Side-chain swaps in a minibinder against FlgB

The target was the flagellar basal body rod protein FlgB from an Armatimonadota bacterium.

Target sequence: MTSEIFPDITSAALAKTLDAAAARQKTIANNIANVETPGFKRGTVSFESELRRVLDASTESEIREGLQKLTPIQETDYQSPSRPDGNNVNIDAEISDLARTSLKYRAAATLLENKTGMLRAAISEGKK

Starting binder sequence: SEEIIIEKMKEAMDKIAKDMKGEDEEPKEEIVEFMGIIVEALAKQMGDDDAEELLEAYQEFVDKIL

Co-folded model of the target and the binder:
Amino acid sequence: MTSEIFPDITSAALAKTLDAAAARQKTIANNIANVETPGFKRGTVSFESELRRVLDASTESEIREGLQKLTPIQETDYQSPSRPDGNNVNIDAEISDLARTSLKYRAAATLLENKTGMLRAAISEGKK
Amino acid sequence: SEEIIIEKMKEAMDKIAKDMKGEDEEPKEEIVEFMGIIVEALAKQMGDDDAEELLEAYQEFVDKIL
């Protein structure tokens, strides 16, 4: 396994994390837009447990295949308390979830920004 | 090289810890969990000494942010 392959798997995981965060932001925005819609059930996105499972695979080939197939799991939340109109959106909770998702997006983006530096340094060392 | 990867990870963790100043505990815990997933995956593909160094840097990050 070379350092080029090593950064490629990490970059793929980070790219998938950005995709999941974007999907979660869109889902939260949709929840907020439907705060007054009778009967509406908030959507959720889960990702991190699946990412951990994929990265725990035994071989690089299994990890790469798992990352390729990895998508955020979008579900409808029927468990949260509903108002009398059946809507279970809690606007304060959604705003908090959006803030947490935005921070995770920034963390993943920061790690991915450093990917260019990691790849560039590895190429330079190999060429010397 | 693994040394450059560790250096870049330390730089990223420092930046993230700075960005998290003033945030509530729950967002910090989520970031720590996410970082742990990435760090563990990287450490598994390093030599023992480099993996230990990365994990020590991660622990310092956790201590700084939480």

Every structure and outcome described here came from computation, and none from measurement.

The first design put histidine in place of Ile31, in the binder's second helix, and was classed as lowering predicted affinity. The isoleucine had rested against the target's Leu103 and Lys104, whereas the histidine variant could not be placed on the target with confidence. A polar ring was probably a poor partner for leucine and the hydrocarbon stem of lysine. The starting sequence remained the running best.

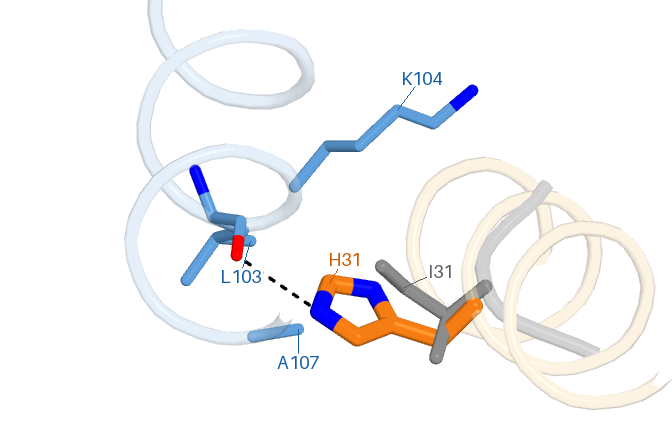
Histidine in place of Ile31 near target Leu103, Lys104 and Ala107, with the old side chain gray, the new one orange and target residues blue. Throughout, dashed lines are the polar contacts of just the one model drawn; the discussion ignores those that don't recur across predictions.

When aspartate in place of Glu2 and glycine in place of Ala12 were introduced into the first helix, predicted binding improved greatly. Position 2 had no steady target contact in either form, and position 12 still only grazed the target's Thr110, Leu111 and Asn114. Elsewhere, the binder's Ile16 gained contact with target Leu111, its Phe34 lost that contact, and its Ile5 left target Met118. Removing a methyl group may have let the helix settle differently, but neither swap was tested alone. Both were carried forward.

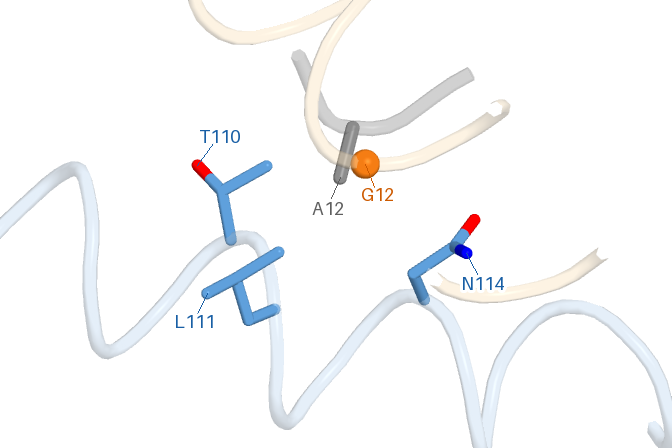
Glycine in place of Ala12, with target Thr110, Leu111 and Asn114.

Modelled binding after histidine went in place of Gly12 and tyrosine in place of Ala41 deteriorated sharply. The glycine had lain close to target Thr110, Leu111 and Asn114, and the alanine, on the second helix, against target Leu55. No reliable complex emerged with the two rings present. Either might have crowded the interface, and both were discarded.

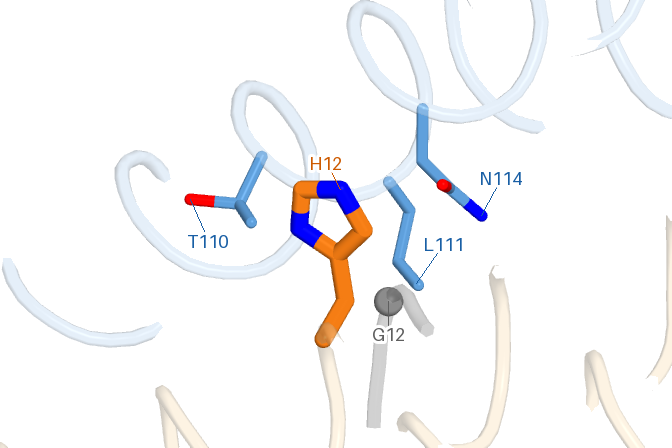
Histidine in place of Gly12, with target Thr110, Leu111 and Asn114.

With the running best as the baseline, lysine in place of Leu42 and threonine in place of Lys44 lowered predicted affinity greatly. On the second helix, Leu42 had leaned on target Thr10, while Lys44 had only brushed target Leu55 and Asp56. The variant had no dependable binding arrangement and was dropped. A new positive charge near target Lys115 may have been unfavorable, although the swaps could not be judged separately.

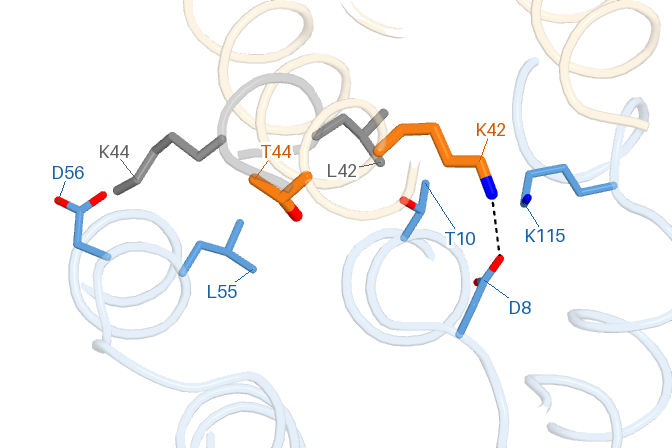
Lysine in place of Leu42 and threonine in place of Lys44, with target Asp8, Thr10, Leu55, Asp56 and Lys115.

Introducing tyrosine in place of Ile31 and aspartate in place of Ile37 was predicted to weaken binding severely. Both isoleucines had supplied nonpolar surface from the second helix, the first to target Leu103 and Lys104, the second to target Leu51 and Arg52. A large ring and a short acid may have failed to reproduce that packing, but the binder's placement was too uncertain to show how. Neither was kept.

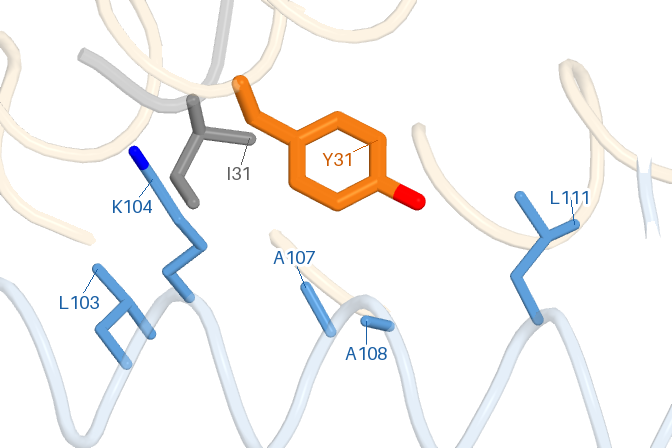
Tyrosine in place of Ile31, with target Leu103, Lys104, Ala107, Ala108 and Leu111.

For aspartate in place of Glu23, the direction of predicted binding was steeply downward. The glutamate, in the loop between the first two helices, had lain against target Leu103. Aspartate kept the charge with one methylene fewer, yet no convincing complex was found. Lost reach or an altered loop shape could have been responsible, and glutamate stayed.

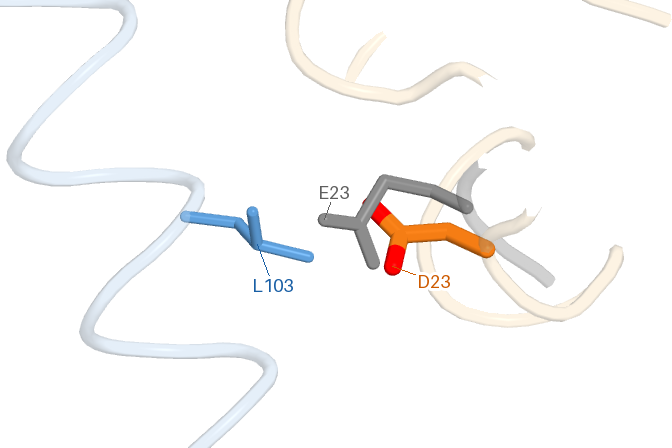
Aspartate in place of Glu23, with target Leu103.

The design with arginine in place of Ile4 and histidine in place of Glu30 was classed as strongly reducing predicted affinity. Ile4, early in the first helix, had scarcely reached the target's Ile5. Glu30, on the second, had formed salt bridges with target Arg100 and Lys104, despite lying near the like charge of target Glu48. Histidine could not offer the same charge pairing, which may have contributed to the lack of a credible bound model. The pair was rejected.

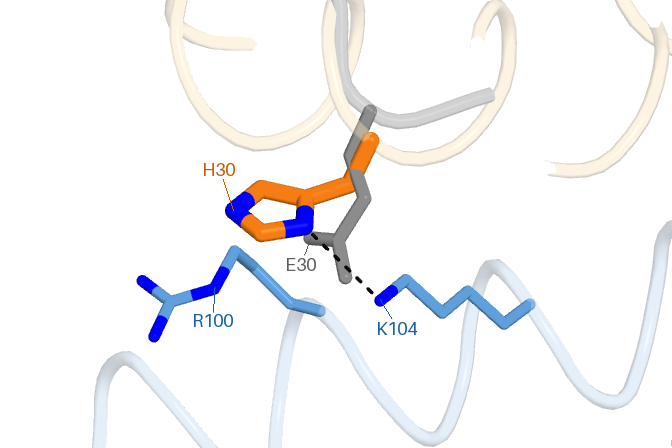
Histidine in place of Glu30, with target Arg100 and Lys104.

When phenylalanine in place of Ile16 and isoleucine in place of Ala41 entered the running best, computed binding declined steeply. Ile16, on the first helix, had fitted against target Ala107, Thr110 and Leu111, and Ala41 against target Leu55. The new contacts could not be established. The aromatic ring may have been too large for its site, or isoleucine badly shaped for position 41, and neither was retained.

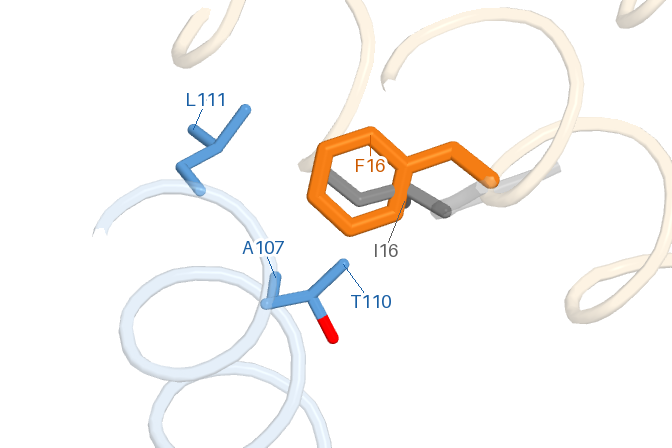
Phenylalanine in place of Ile16, with target Ala107, Thr110 and Leu111.

Predicted binding with methionine in place of Ile16, again alongside isoleucine in place of Ala41, deteriorated greatly. Methionine offered a flexible nonpolar chain to the patch around target Ala107, but the binder still found no well-defined position. The shared isoleucine, branched close to the backbone and facing target Leu55, was one possible cause, and the loss of Ile16 was another. The running best was unchanged.

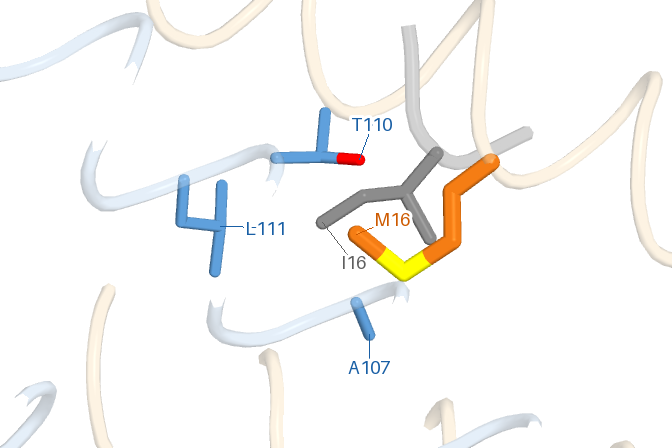
Methionine in place of Ile16, with target Ala107, Thr110 and Leu111.

Relative to the running best, arginine in place of Ile4, this time alone, lowered expected affinity by a wide margin. A glancing contact with the target's Ile5 gave way to an equally faint one with its Met118. These contacts did little to explain the loss, though a charge may have been unwelcome among nonpolar neighbors. The swap was dropped, and it showed that the earlier paired loss could not be assigned simply to histidine at position 30.

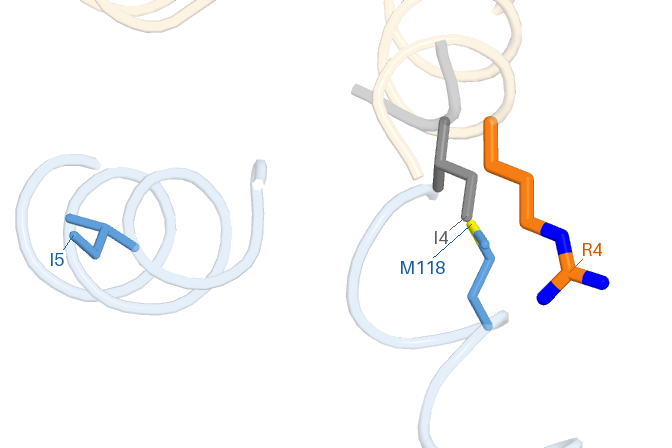
Arginine in place of Ile4, with target Ile5 and Met118.

Introducing isoleucine in place of Met13 and glutamate in place of Asp19, both in the first helix, was predicted to reduce binding greatly. Position 13 went from no steady contact to skimming target Leu111, and position 19 remained at the fringe of target Arg106 and Thr110. The binder's Ile5 even regained target Met118. The contacts left the decline unexplained, and both swaps were set aside.

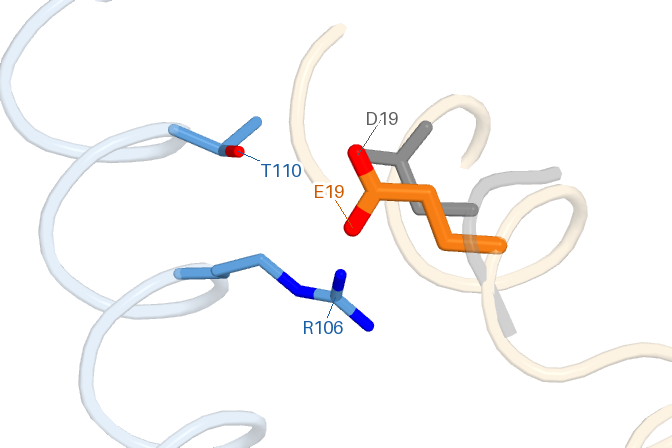
Glutamate in place of Asp19, with target Arg106 and Thr110.

With glutamate in place of Ile16, modelled binding moved sharply downward. The packing against target Ala107, Thr110 and Leu111 was replaced by no trustworthy arrangement at all. This largely nonpolar patch probably offered too little to repay stripping water from a carboxylate, and isoleucine was kept.

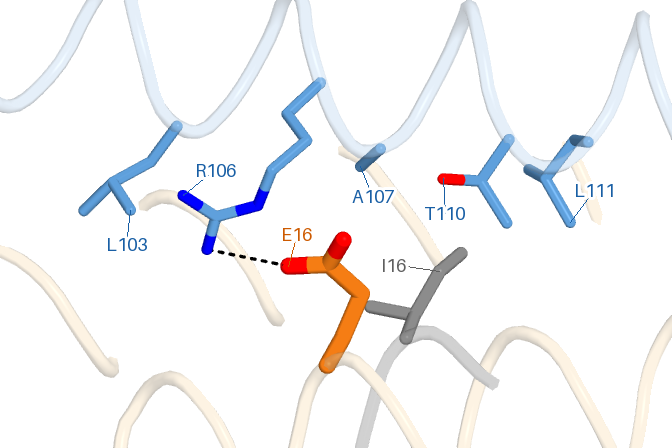
Glutamate in place of Ile16, with target Leu103, Arg106, Ala107, Thr110 and Leu111.

A design carrying isoleucine in place of both Gly12 and Glu30 was classed as much weaker in predicted affinity. It added bulk where glycine had approached target Thr110, Leu111 and Asn114, and removed the acid that had paired with target Arg100 and Lys104. Either change might have explained why no reliable complex was obtained. Neither went forward.

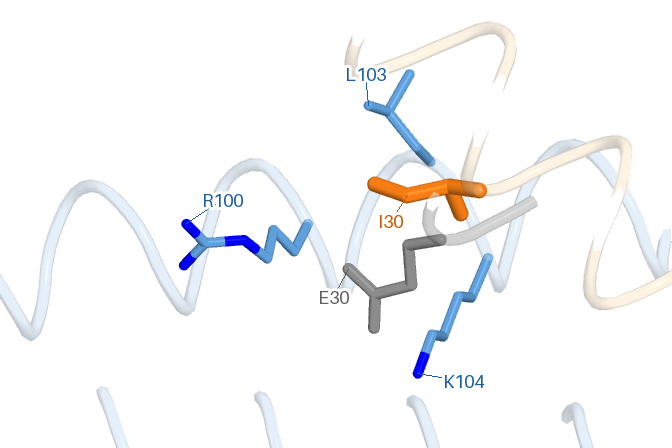
Isoleucine in place of Glu30, with target Arg100, Leu103 and Lys104.

Against the running best, tyrosine in place of Asp19 lowered computed affinity greatly. The aspartate had only grazed target Arg106 and Thr110, whereas the tyrosine lay against target Leu103 and Arg106 and hydrogen-bonded to the backbone of target Ala107. However, the binder's Glu40 lost a salt bridge with target Arg52. The local gain may have come at the expense of fit elsewhere, and aspartate stayed.

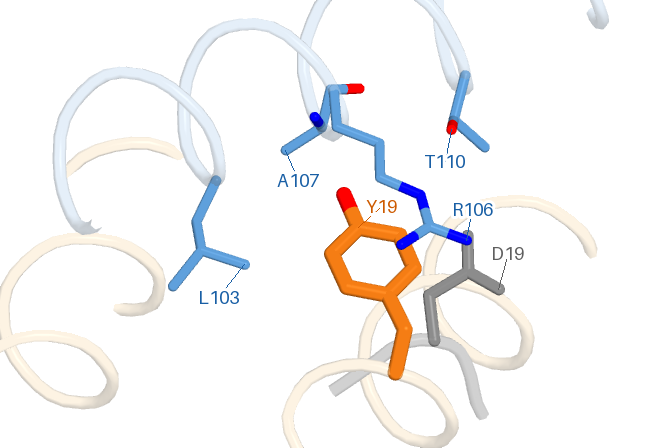
Tyrosine in place of Asp19, with target Leu103, Arg106, Ala107 and Thr110.

Predicted binding after glutamine went in place of Leu42 improved. Glutamine preserved the leucine's packing against target Thr10 and added hydrogen bonds to that residue and to target Lys115. The binder's Gln45 also bonded to Thr10 and its Phe34 reached target Leu14, although its Ile16 lost target Leu111 and its Glu40 lost the bridge to target Arg52. A neutral amide seemed to suit the neighboring hydroxyl and amino groups, accepting hydrogen bonds as neither leucine nor the earlier lysine could. This design became the running best.

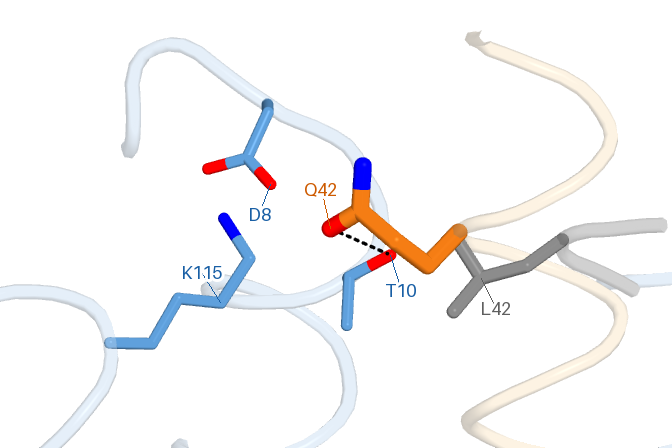
Glutamine in place of Leu42, with target Asp8, Thr10 and Lys115.

From that baseline, glutamine in place of Lys8 and glutamate in place of Pro27 lowered predicted affinity. Position 8, on the first helix, kept its backbone hydrogen bond to target Asn114 and its contact with target Lys115, but traded packing against Asn114 for target Met118. Position 27, early in the second helix, kept target Arg100 and added target Leu103. The binder's Glu30 also came near target Glu48, a possible source of repulsion. No single cause stood out, and both swaps were discarded.

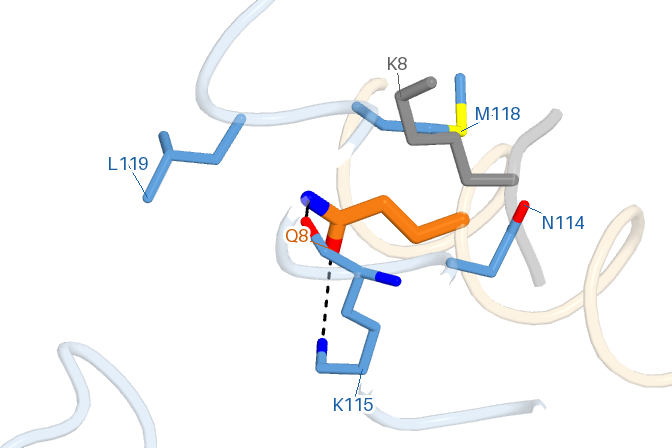
Glutamine in place of Lys8, with target Asn114, Lys115, Met118 and Leu119.

Introducing glutamate in place of Ile37 and leucine in place of Ala41 was predicted to raise binding. Ile37 had merely rested against target Arg52, and glutamate formed a salt bridge with it. Alanine had reached only target Leu55, while leucine also met target Ile9, Thr10 and Ile63. Elsewhere, the binder's Ile31 gained target Ala107, its Phe34 gained target Lys104, and its Glu40 no longer lay near the like charge of target Asp56, though its Lys8 lost packing against target Asn114. Charge pairing and fuller nonpolar packing could both have helped, and the swaps were kept together.

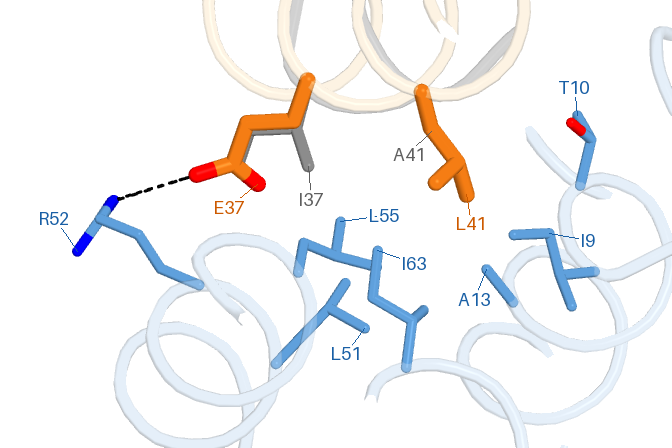
Leucine in place of Ala41 and glutamate in place of Ile37, with target residues including Ile9, Thr10, Arg52, Leu55 and Ile63.

That design was the best overall, with predicted binding far better than at the start. It carried Asp2, Gly12, Glu37, Leu41 and Gln42.

Final binder sequence: SDEIIIEKMKEGMDKIAKDMKGEDEEPKEEIVEFMGEIVELQAKQMGDDDAEELLEAYQEFVDKIL

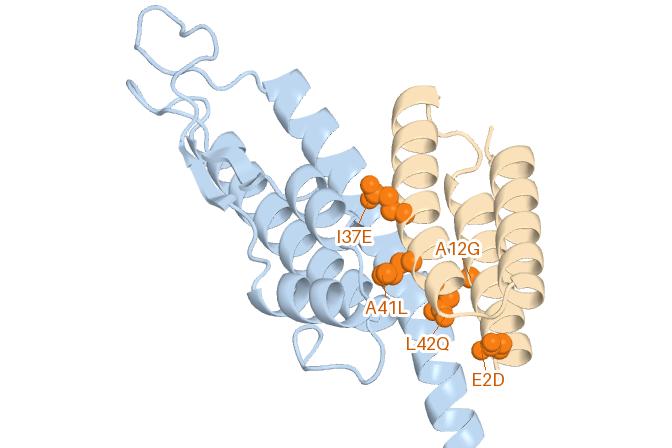
The whole final complex, with the target pale blue, the binder pale orange and side chains that differ from the start as orange spheres.

The predictions favored a nonpolar core on the binder. Ile16 and Ile31 met the target around Ala107, Met9 and Met35 covered target Leu111, Met20 lay on target Leu103, and Phe34 and Ile38 reached target Leu14. Ile4 and Ile5 of the binder extended this surface to target Met118, and Leu41 to target Ile9, Leu55 and Ile63. Around the core, the predictions favored matched polar groups: glutamates at binder positions 33 and 37 for target Arg52, another at 30 for target Arg100, and glutamines at 42 and 45 for target Thr10. Glycine at 12, glutamate at 37 and leucine at 41 were supported only as members of paired swaps.

Single swaps argued against arginine at binder position 4, glutamate at 16, tyrosine at 19, a shorter acid at 23 and histidine at 31. Paired swaps cast less certain doubt on bulk at 12, loss of the acid at 30, tyrosine or isoleucine at 41 and lysine at 42. Extra local contacts alone did not ensure better predicted binding, which appeared to depend on how well the whole interface accommodated them.